User: The target is a head-tail adaptor protein from Rhodobacterales, possibly a single domain of it, and the binder is a nanobody.

Target sequence: MNAFATAMNMIFTDPNMAMDAIWFTGGTGPGVAIRVIRKSSDEITPFGAGRIQSETTQIDARVADMPTPASGDQIRIGQEDFILQGDPKLDRERLIWTLNTRTP

Starting nanobody: QVQLVESGGGLVQPGGSLRLSCAASGFISSVTWFAWFRQAPGKEREGVSWLSRRSDLTTYVDSVKDRFTISRHNANNTVYLQMNMLKPEDTAIYYCAAMVPPGTLGNIENYKYWGQGTQVTVSS

Co-folded model of the target and the binder:
């Protein structure tokens, strides 16, 4: 495991930097317990497109925890649900998904 | 090492209620999720309800949603399963279980610690 992967695993297991979530792969079932990093839901694009993205939340998850994310999947954090939109984006090391989400 | 001890099982009429308790002790800080599983005679053990140790995050199988509630009392490390509107098909041995590495919630192989079980019988 390289130094980047080790650092990411430490961040995602840190109780202050990441949070518990459930990934629902669609269909039925109780889902998959994962650790995620939630980015602000009020994030605004610098060139005025922020109103379009103002109701989106970005969520980062490790590929190892969430190998097959798909548009339409649900993530639950606390009492909030998030629906994956569009294609998940991989980082350069292909270890972390960045997920765009909307509220249901 | 974590020890789990269930209690509160018994015989109840259809439509009745029971509250199961799971007293957890030992190295509880290693636990990521608590779960209730059940096993009816001749059937595979199946998950029922799940609770994150560090948050209020819960989920349930569809067949018990809106009838069962998982909760905890942090001061005594006890996890509860409130079971309402009980049906004969809820008859089973109920097991408390604890997950250490997080993963697929319904996969029984992901649970390192198990209680001995408590019998719930819903008589018709």
């Amino acid at each position: 495991m390289n130094a980047f992967a080790t650092a990411m695993n430490m961040i995602f297991t840190d109780p202050n930097m990441a949070m518990d979530a459930i990934w629902f792969t669609g269909g039925t079932g109780p889902g998959v317990a994962i650790r995620v990093i939630r980015k602000s839901s009020d994030e605004i694009t610098p060139f005025g497109a922020g109103r379009i993205q103002s109701e989106t939340t970005q969520i980062d998850a490790r590929v190892a925890d969430m190998p097959t994310p798909a548009s339409g999947d649900q993530i639950r954090i606390g009492q909030e649900d998030f629906i994956l939109q569009g294609d998940p984006k991989l980082d350069r090391e292909r270890l972390i998904w960045t997920l765009n989400t909307r509220t249901p | 090492q974590v020890q789990l001890v269930e209690s509160g099982g018994g015989l109840v009429q259809p439509g009745g209620s029971l509250r199961l308790s799971c007293a957890a002790s030992g190295f509880i800080s290693s636990v990521t999720w608590f779960a209730w599983f059940r096993q009816a005679p001749g059937k595979e053990r199946e998950g029922v309800s799940w609770l994150s140790r560090r948050s209020d995050l819960t989920t349930y199988v569809d067949s018990v949603k809106d009838r069962f509630t998982i909760s905890r009392h942090n001061a005594n490390n006890t996890v509860y399963l409130q079971m309402n509107m009980l049906k004969p098909e809820d008859t089973a041995i109920y097991y408390c279980a604890a997950m250490v590495p997080p993963g697929t919630l319904g996969n029984i192989e992901n649970y390192k610690y198990w209680g001995q079980g408590t019998q719930v019988t819903v008589s018709s």

What does the site look like?

Model: It centres on the target's strand residues D20 to I22, F24, V32 to R35 and R76, with loop residues P30, G31, G78 and Q79. The nanobody's CDR2 lies against target D20 to I22, P30 and R76, while CDR3 makes backbone hydrogen bonds with target G31 and A33. Numbering is sequential along each chain, without an antibody scheme. All structures and binding outcomes here are computed, and none is measured.

User: With the starting nanobody as the baseline, what does T104E do?

Model: Predicted binding is improved. Threonine and glutamate at this CDR3 position both only graze target G31 and V32, so the contacts do not explain the gain. T104E joins the baseline.

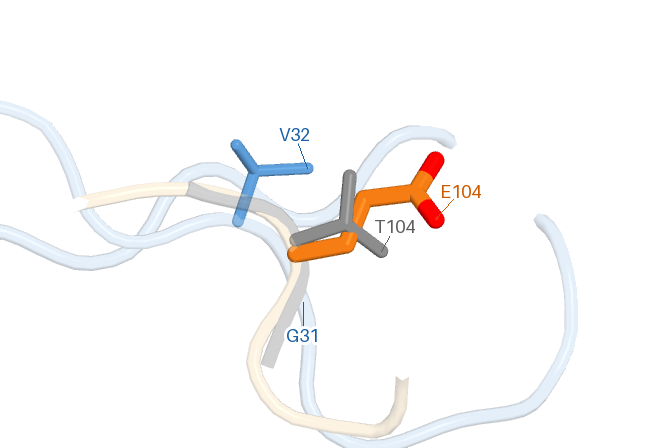
T104E beside target G31 and V32, with the old side chain gray, the new one orange and target residues blue. Only one of the repeated predictions is pictured each time, with dashes for its possible hydrogen bonds; the discussion ignores those that don't recur across predictions.

User: What about T32R/R53S?

Model: Predicted affinity decreases, and the mutant is dropped. Binder T32 in CDR1 has no lasting contact, whereas arginine forms a salt bridge with target D20 but also approaches target R35. That repulsion may outweigh the attraction. Neither residue at binder position 53 engages the target, though an indirect effect is possible.

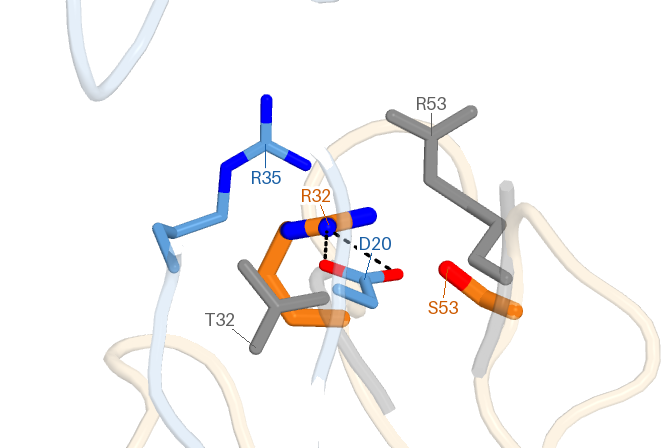
T32R/R53S with target D20 and R35.

User: How does P101G/P102L fare?

Model: The modelled interaction gets stronger. In CDR3, P102 rests on target A33 alone, while leucine extends along the strand over A33, I34 and R35. Broader nonpolar contact is a plausible cause. Binder position 101 stays clear of the target, but glycine could help the loop adjust, so neither change gets sole credit. Both enter the baseline.

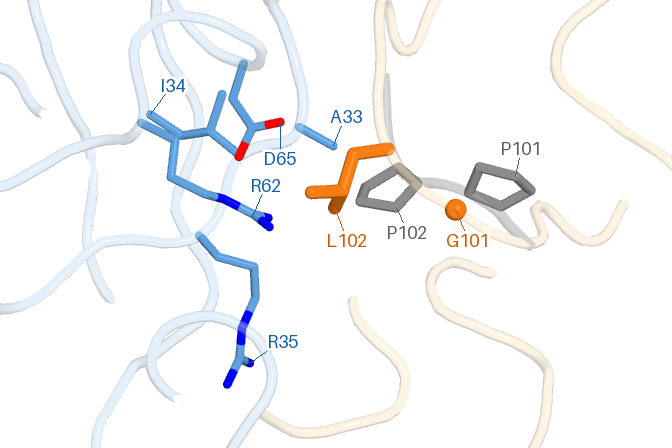
P101G/P102L with target A33, I34, R35, R62 and D65.

User: And L102G/G103D?

Model: Predicted binding is reduced, so the baseline stands. Glycine gives up leucine's coverage of target A33 to R35 and merely brushes A33. Binder D103 keeps the backbone hydrogen bond to target A33. Lost packing is the likely cost, although the aspartate may contribute.

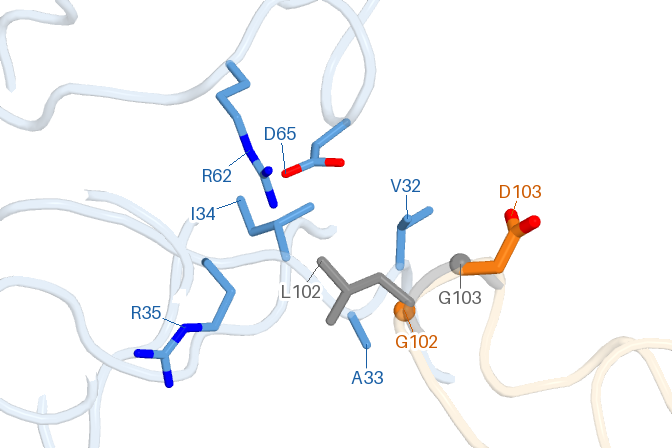
L102G/G103D with target V32 to R35.

User: What happens with D56T/E104L?

Model: Predicted affinity is about the same. In CDR2, threonine loses the backbone hydrogen bond that D56 makes to target Q79, while binder L104 settles against target V32, which glutamate hardly reaches. The effects may be small or may cancel. Neither change is kept.

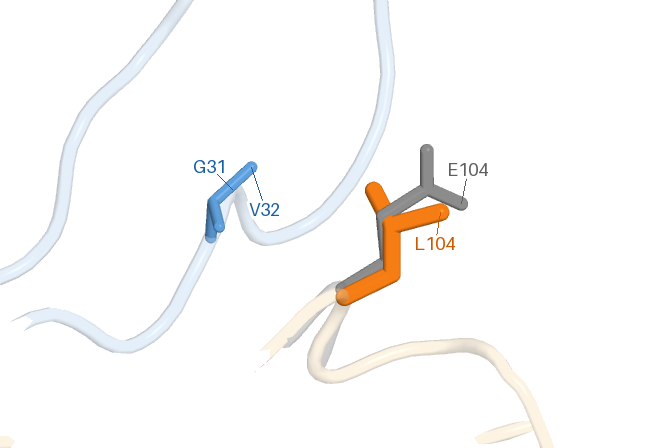
E104L with target G31 and V32.

User: What does S52A/V100A do?

Model: It leaves predicted binding essentially unchanged and is not adopted. Alanine still touches target D20 but cannot form the hydrogen bond of binder S52. Binder S55 bonds to D20 instead, and binder R54 no longer sits near target R35, either of which may compensate. Position 100 in CDR3 has no persistent contact before or after.

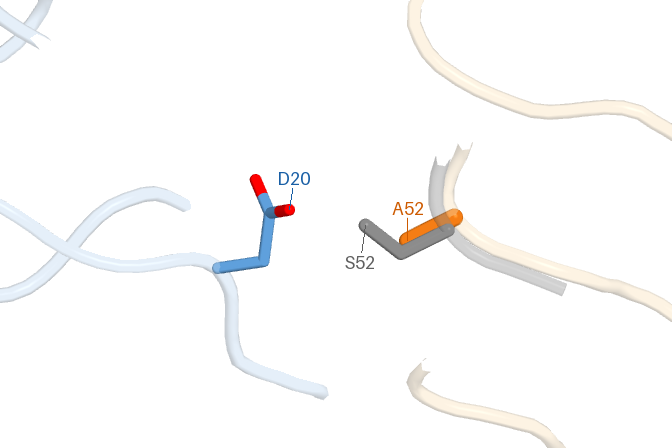
S52A with target D20.

User: How about D56Q/L102A?

Model: This mutant is expected to reduce affinity and is set aside. Alanine only skims target A33 and D65, where leucine covers A33 to R35. Binder Q56 loses the bond to target Q79, while binder S55 gains one to target D20. Since D56T/E104L loses the Q79 bond without a net penalty, the shorter side chain at 102 is the likelier cause.

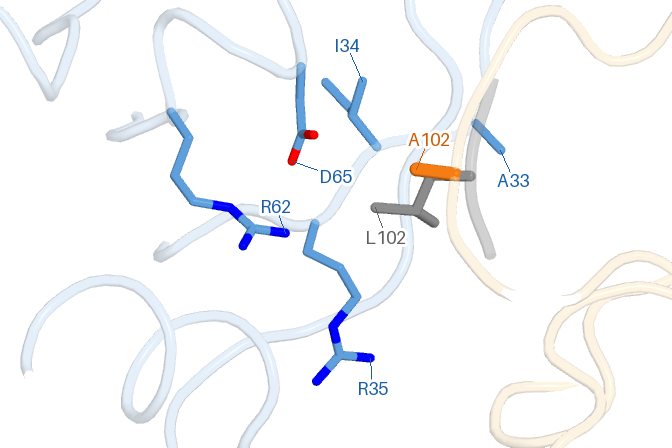
L102A with target A33, I34, R35, R62 and D65.

User: And R54N/E104L?

Model: The modelled interaction is about as strong as before, so the baseline stays. Asparagine removes the binder's positive charge next to target R35 and lightly touches target D20, and leucine again meets target V32. Both look helpful chemically, yet together they bring no clear gain.

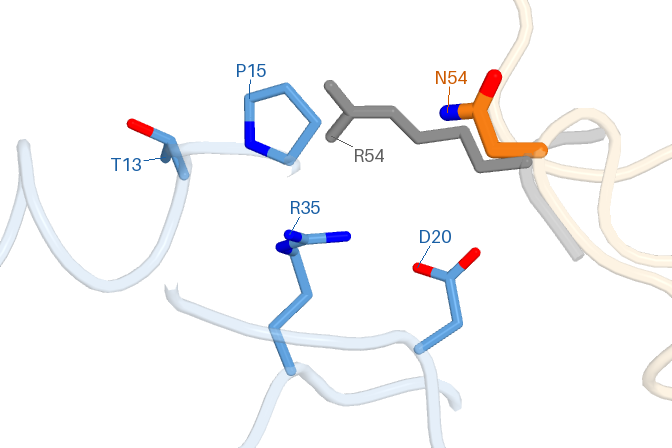
R54N with target T13, P15, D20 and R35.

User: What is the result for G103E/L105D?

Model: Predicted affinity decreases sharply, and the mutant is discarded. It has no reliable modelled placement, so its contacts are unknown. In the baseline, L105 nestles among target I22, P30, G31 and A33, and the backbones of binder G103 and L105 pair with target A33 and G31. Burying aspartate on that nonpolar patch is probably costly, though G103E may share the blame.

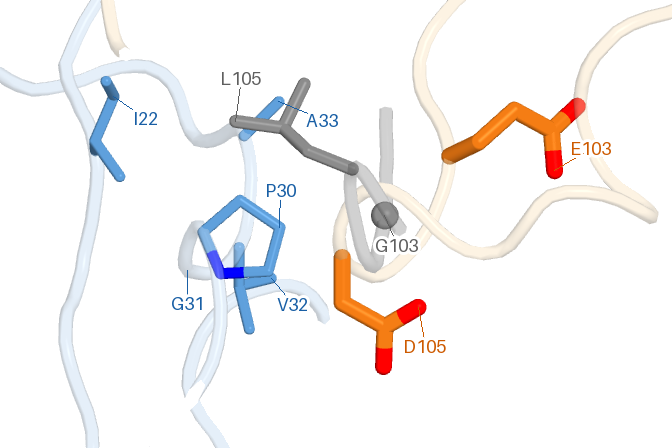
G103E/L105D overlaid on the baseline's pose, with target I22 and P30 to A33.

User: What does T59W do?

Model: Predicted binding is effectively unchanged. T59 in CDR2 contacts target I22 and P30, and tryptophan adds target F24 and R76, while binder L105 loses its packing against target G31. The position has room for bulk, but without evident benefit, so threonine stays.

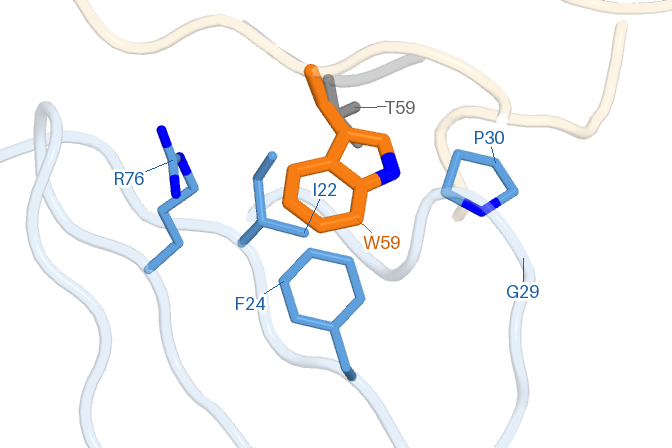
T59W with target I22, F24, P30 and R76.

User: And S52F/T59Q?

Model: The modelled interaction gets much weaker, and neither change is kept. Binder Q59 retains threonine's contacts, reaches target F24 and hydrogen bonds to target R76 and the P30 backbone. The binder's R54 also leaves the vicinity of target R35. However, F52 touches target D20 without serine's hydrogen bond, and binder T58 loses its backbone bond to target R76. Because alanine at 52 and tryptophan at 59 are tolerated, a reasonable inference is that the bulky ring at 52 displaces CDR2.

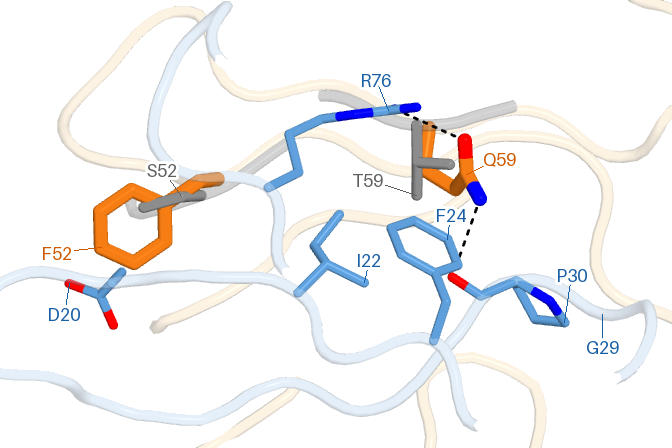
S52F/T59Q with target D20, I22, F24, P30 and R76.

User: What about I28T?

Model: Predicted affinity holds level. Neither side chain at this CDR1 position makes sustained contact with the target, which fits that result. The baseline keeps isoleucine.

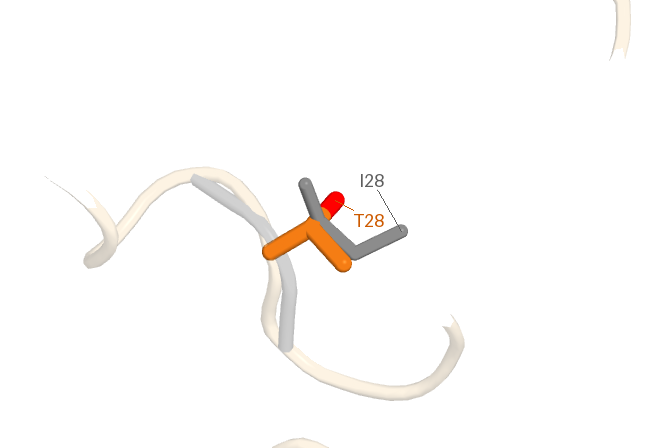
I28T, with no target residue near enough to draw.

User: How does D56A fare?

Model: No real shift in affinity is expected, and the change is left out. Alanine loses contact with target Q79, suggesting that this backbone bond is dispensable. The hydrogen bond to target D20 passes from binder S52 to S55.

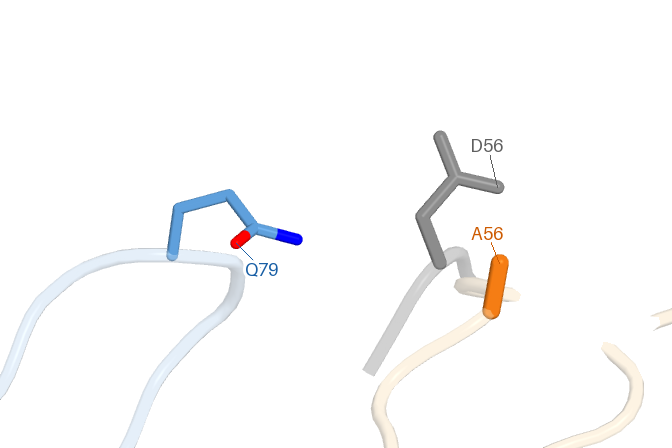
D56A with target Q79.

User: What happens with L57S/G103Y?

Model: Predicted binding is greatly reduced, so the baseline is retained. L57 in CDR2 lies across target D20, A21, I22, R76 and G78, and serine trades all that packing for a hydrogen bond to the G78 backbone. Binder Y103 preserves the backbone pairing with target A33. Losing the leucine probably dominates, but a cost from tyrosine's bulk cannot be excluded.

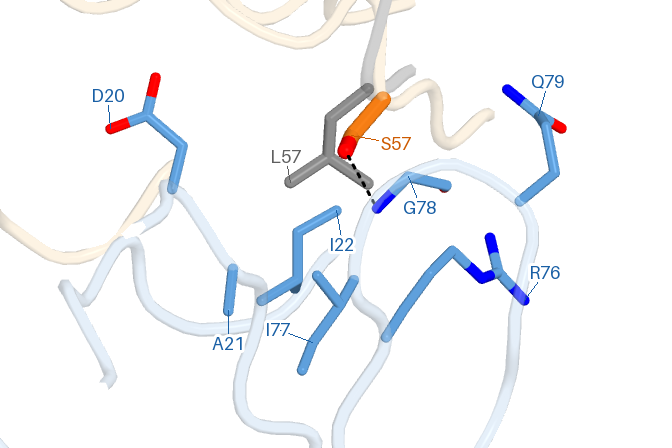
L57S with target D20, A21, I22, R76 and G78.

User: And D56E?

Model: The strength of the modelled interaction hardly moves. Glutamate keeps the charge but loses the bond to target Q79, again implying that this contact matters little. The binder keeps D56.

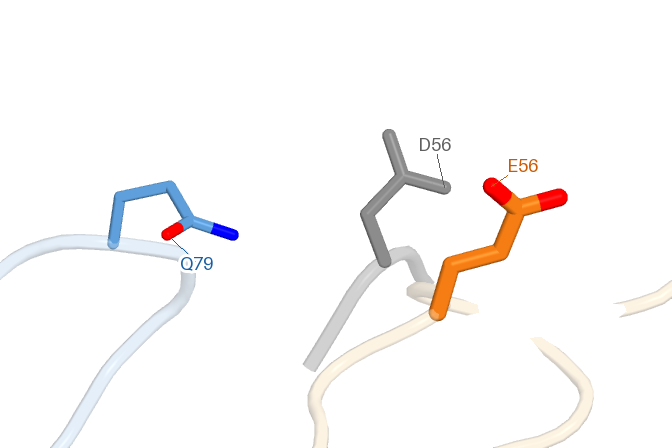
D56E with target Q79.

User: What does R54S/D56T do?

Model: Predicted binding stays much the same, and the mutant is not carried forward. Serine removes the like charge near target R35 and just brushes target D20. Threonine only grazes target G78 and Q79, losing the backbone bond, and binder S52 loses its bond to target D20. Once more, removing the apparent repulsion yields no net gain.

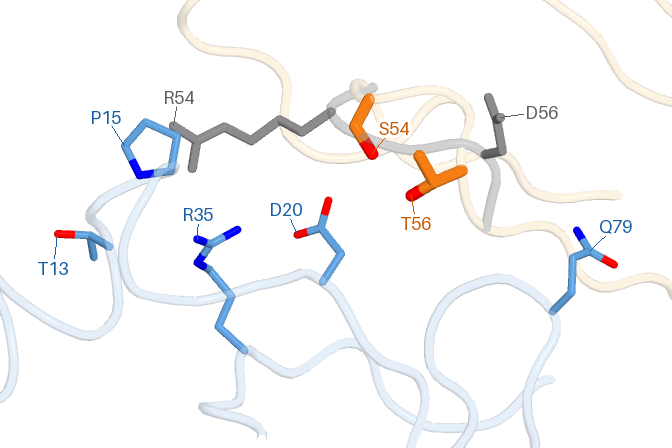
R54S/D56T with target D20, R35 and Q79.

User: How about S52K/L57R?

Model: This pair is expected to reduce affinity severely and is rejected. The mutant cannot be placed on the target with confidence. Lysine might seem a good partner for target D20, but it may not fit where serine does, and arginine would put a positive charge where leucine lies against target I22 and R76. Their separate effects are unknown.

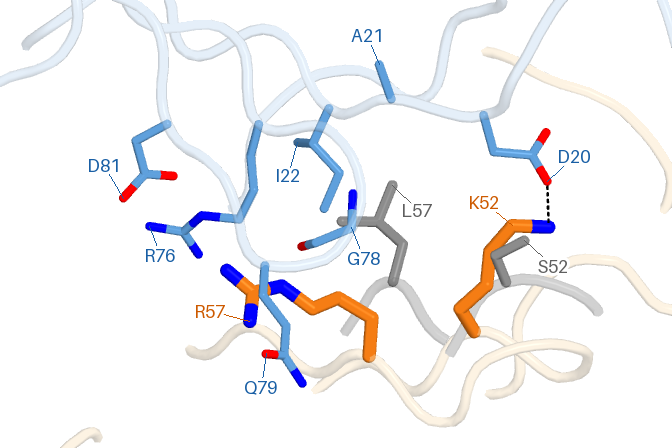
S52K/L57R with target D20, A21, I22, R76 and G78.

User: Which design comes out best overall?

Model: The one carrying P101G/P102L/T104E. Its predicted binding is greatly improved over the start, and its interface is modelled with confidence.

Final sequence: QVQLVESGGGLVQPGGSLRLSCAASGFISSVTWFAWFRQAPGKEREGVSWLSRRSDLTTYVDSVKDRFTISRHNANNTVYLQMNMLKPEDTAIYYCAAMVGLGELGNIENYKYWGQGTQVTVSS

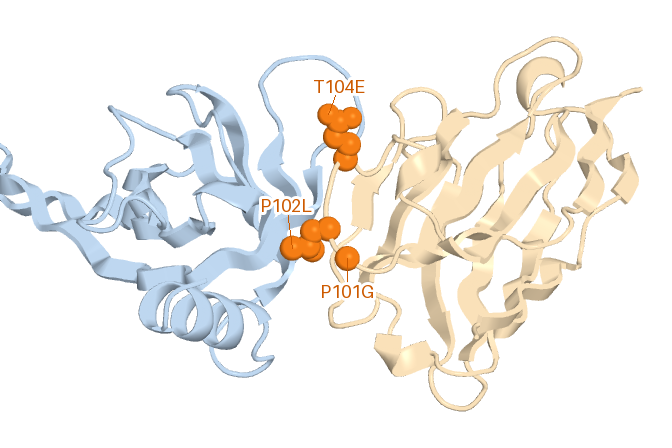
The whole final complex, with the target pale blue, the binder pale orange and side chains that differ from the start as orange spheres.

User: What does this target want from a binder?

Model: The predictions favor nonpolar side chains laid against its strands: binder L57 over target D20 to I22 and R76, L102 along target A33 to R35, and L105 on the patch around target I22 and P30. This rests on paired changes, so each leucine's role is inferred. Backbone hydrogen bonds from binder T58, G103 and L105 accompany that packing, as do contacts from the untested binder W33 and W50.

They also favor a small residue at binder position 52, facing target D20, and glycine at 101 in combination with L102. Glutamate is preferred to threonine at 104, although mutants with leucine there do about as well. Binder positions 28, 54, 56 and 59 accept some variation without gain.

The predictions argue against shrinking the binder's residue 57 or 102, placing charge at 57 or 105, adding bulk at 52, or pursuing a salt bridge to target D20 that also brings a positive charge beside target R35.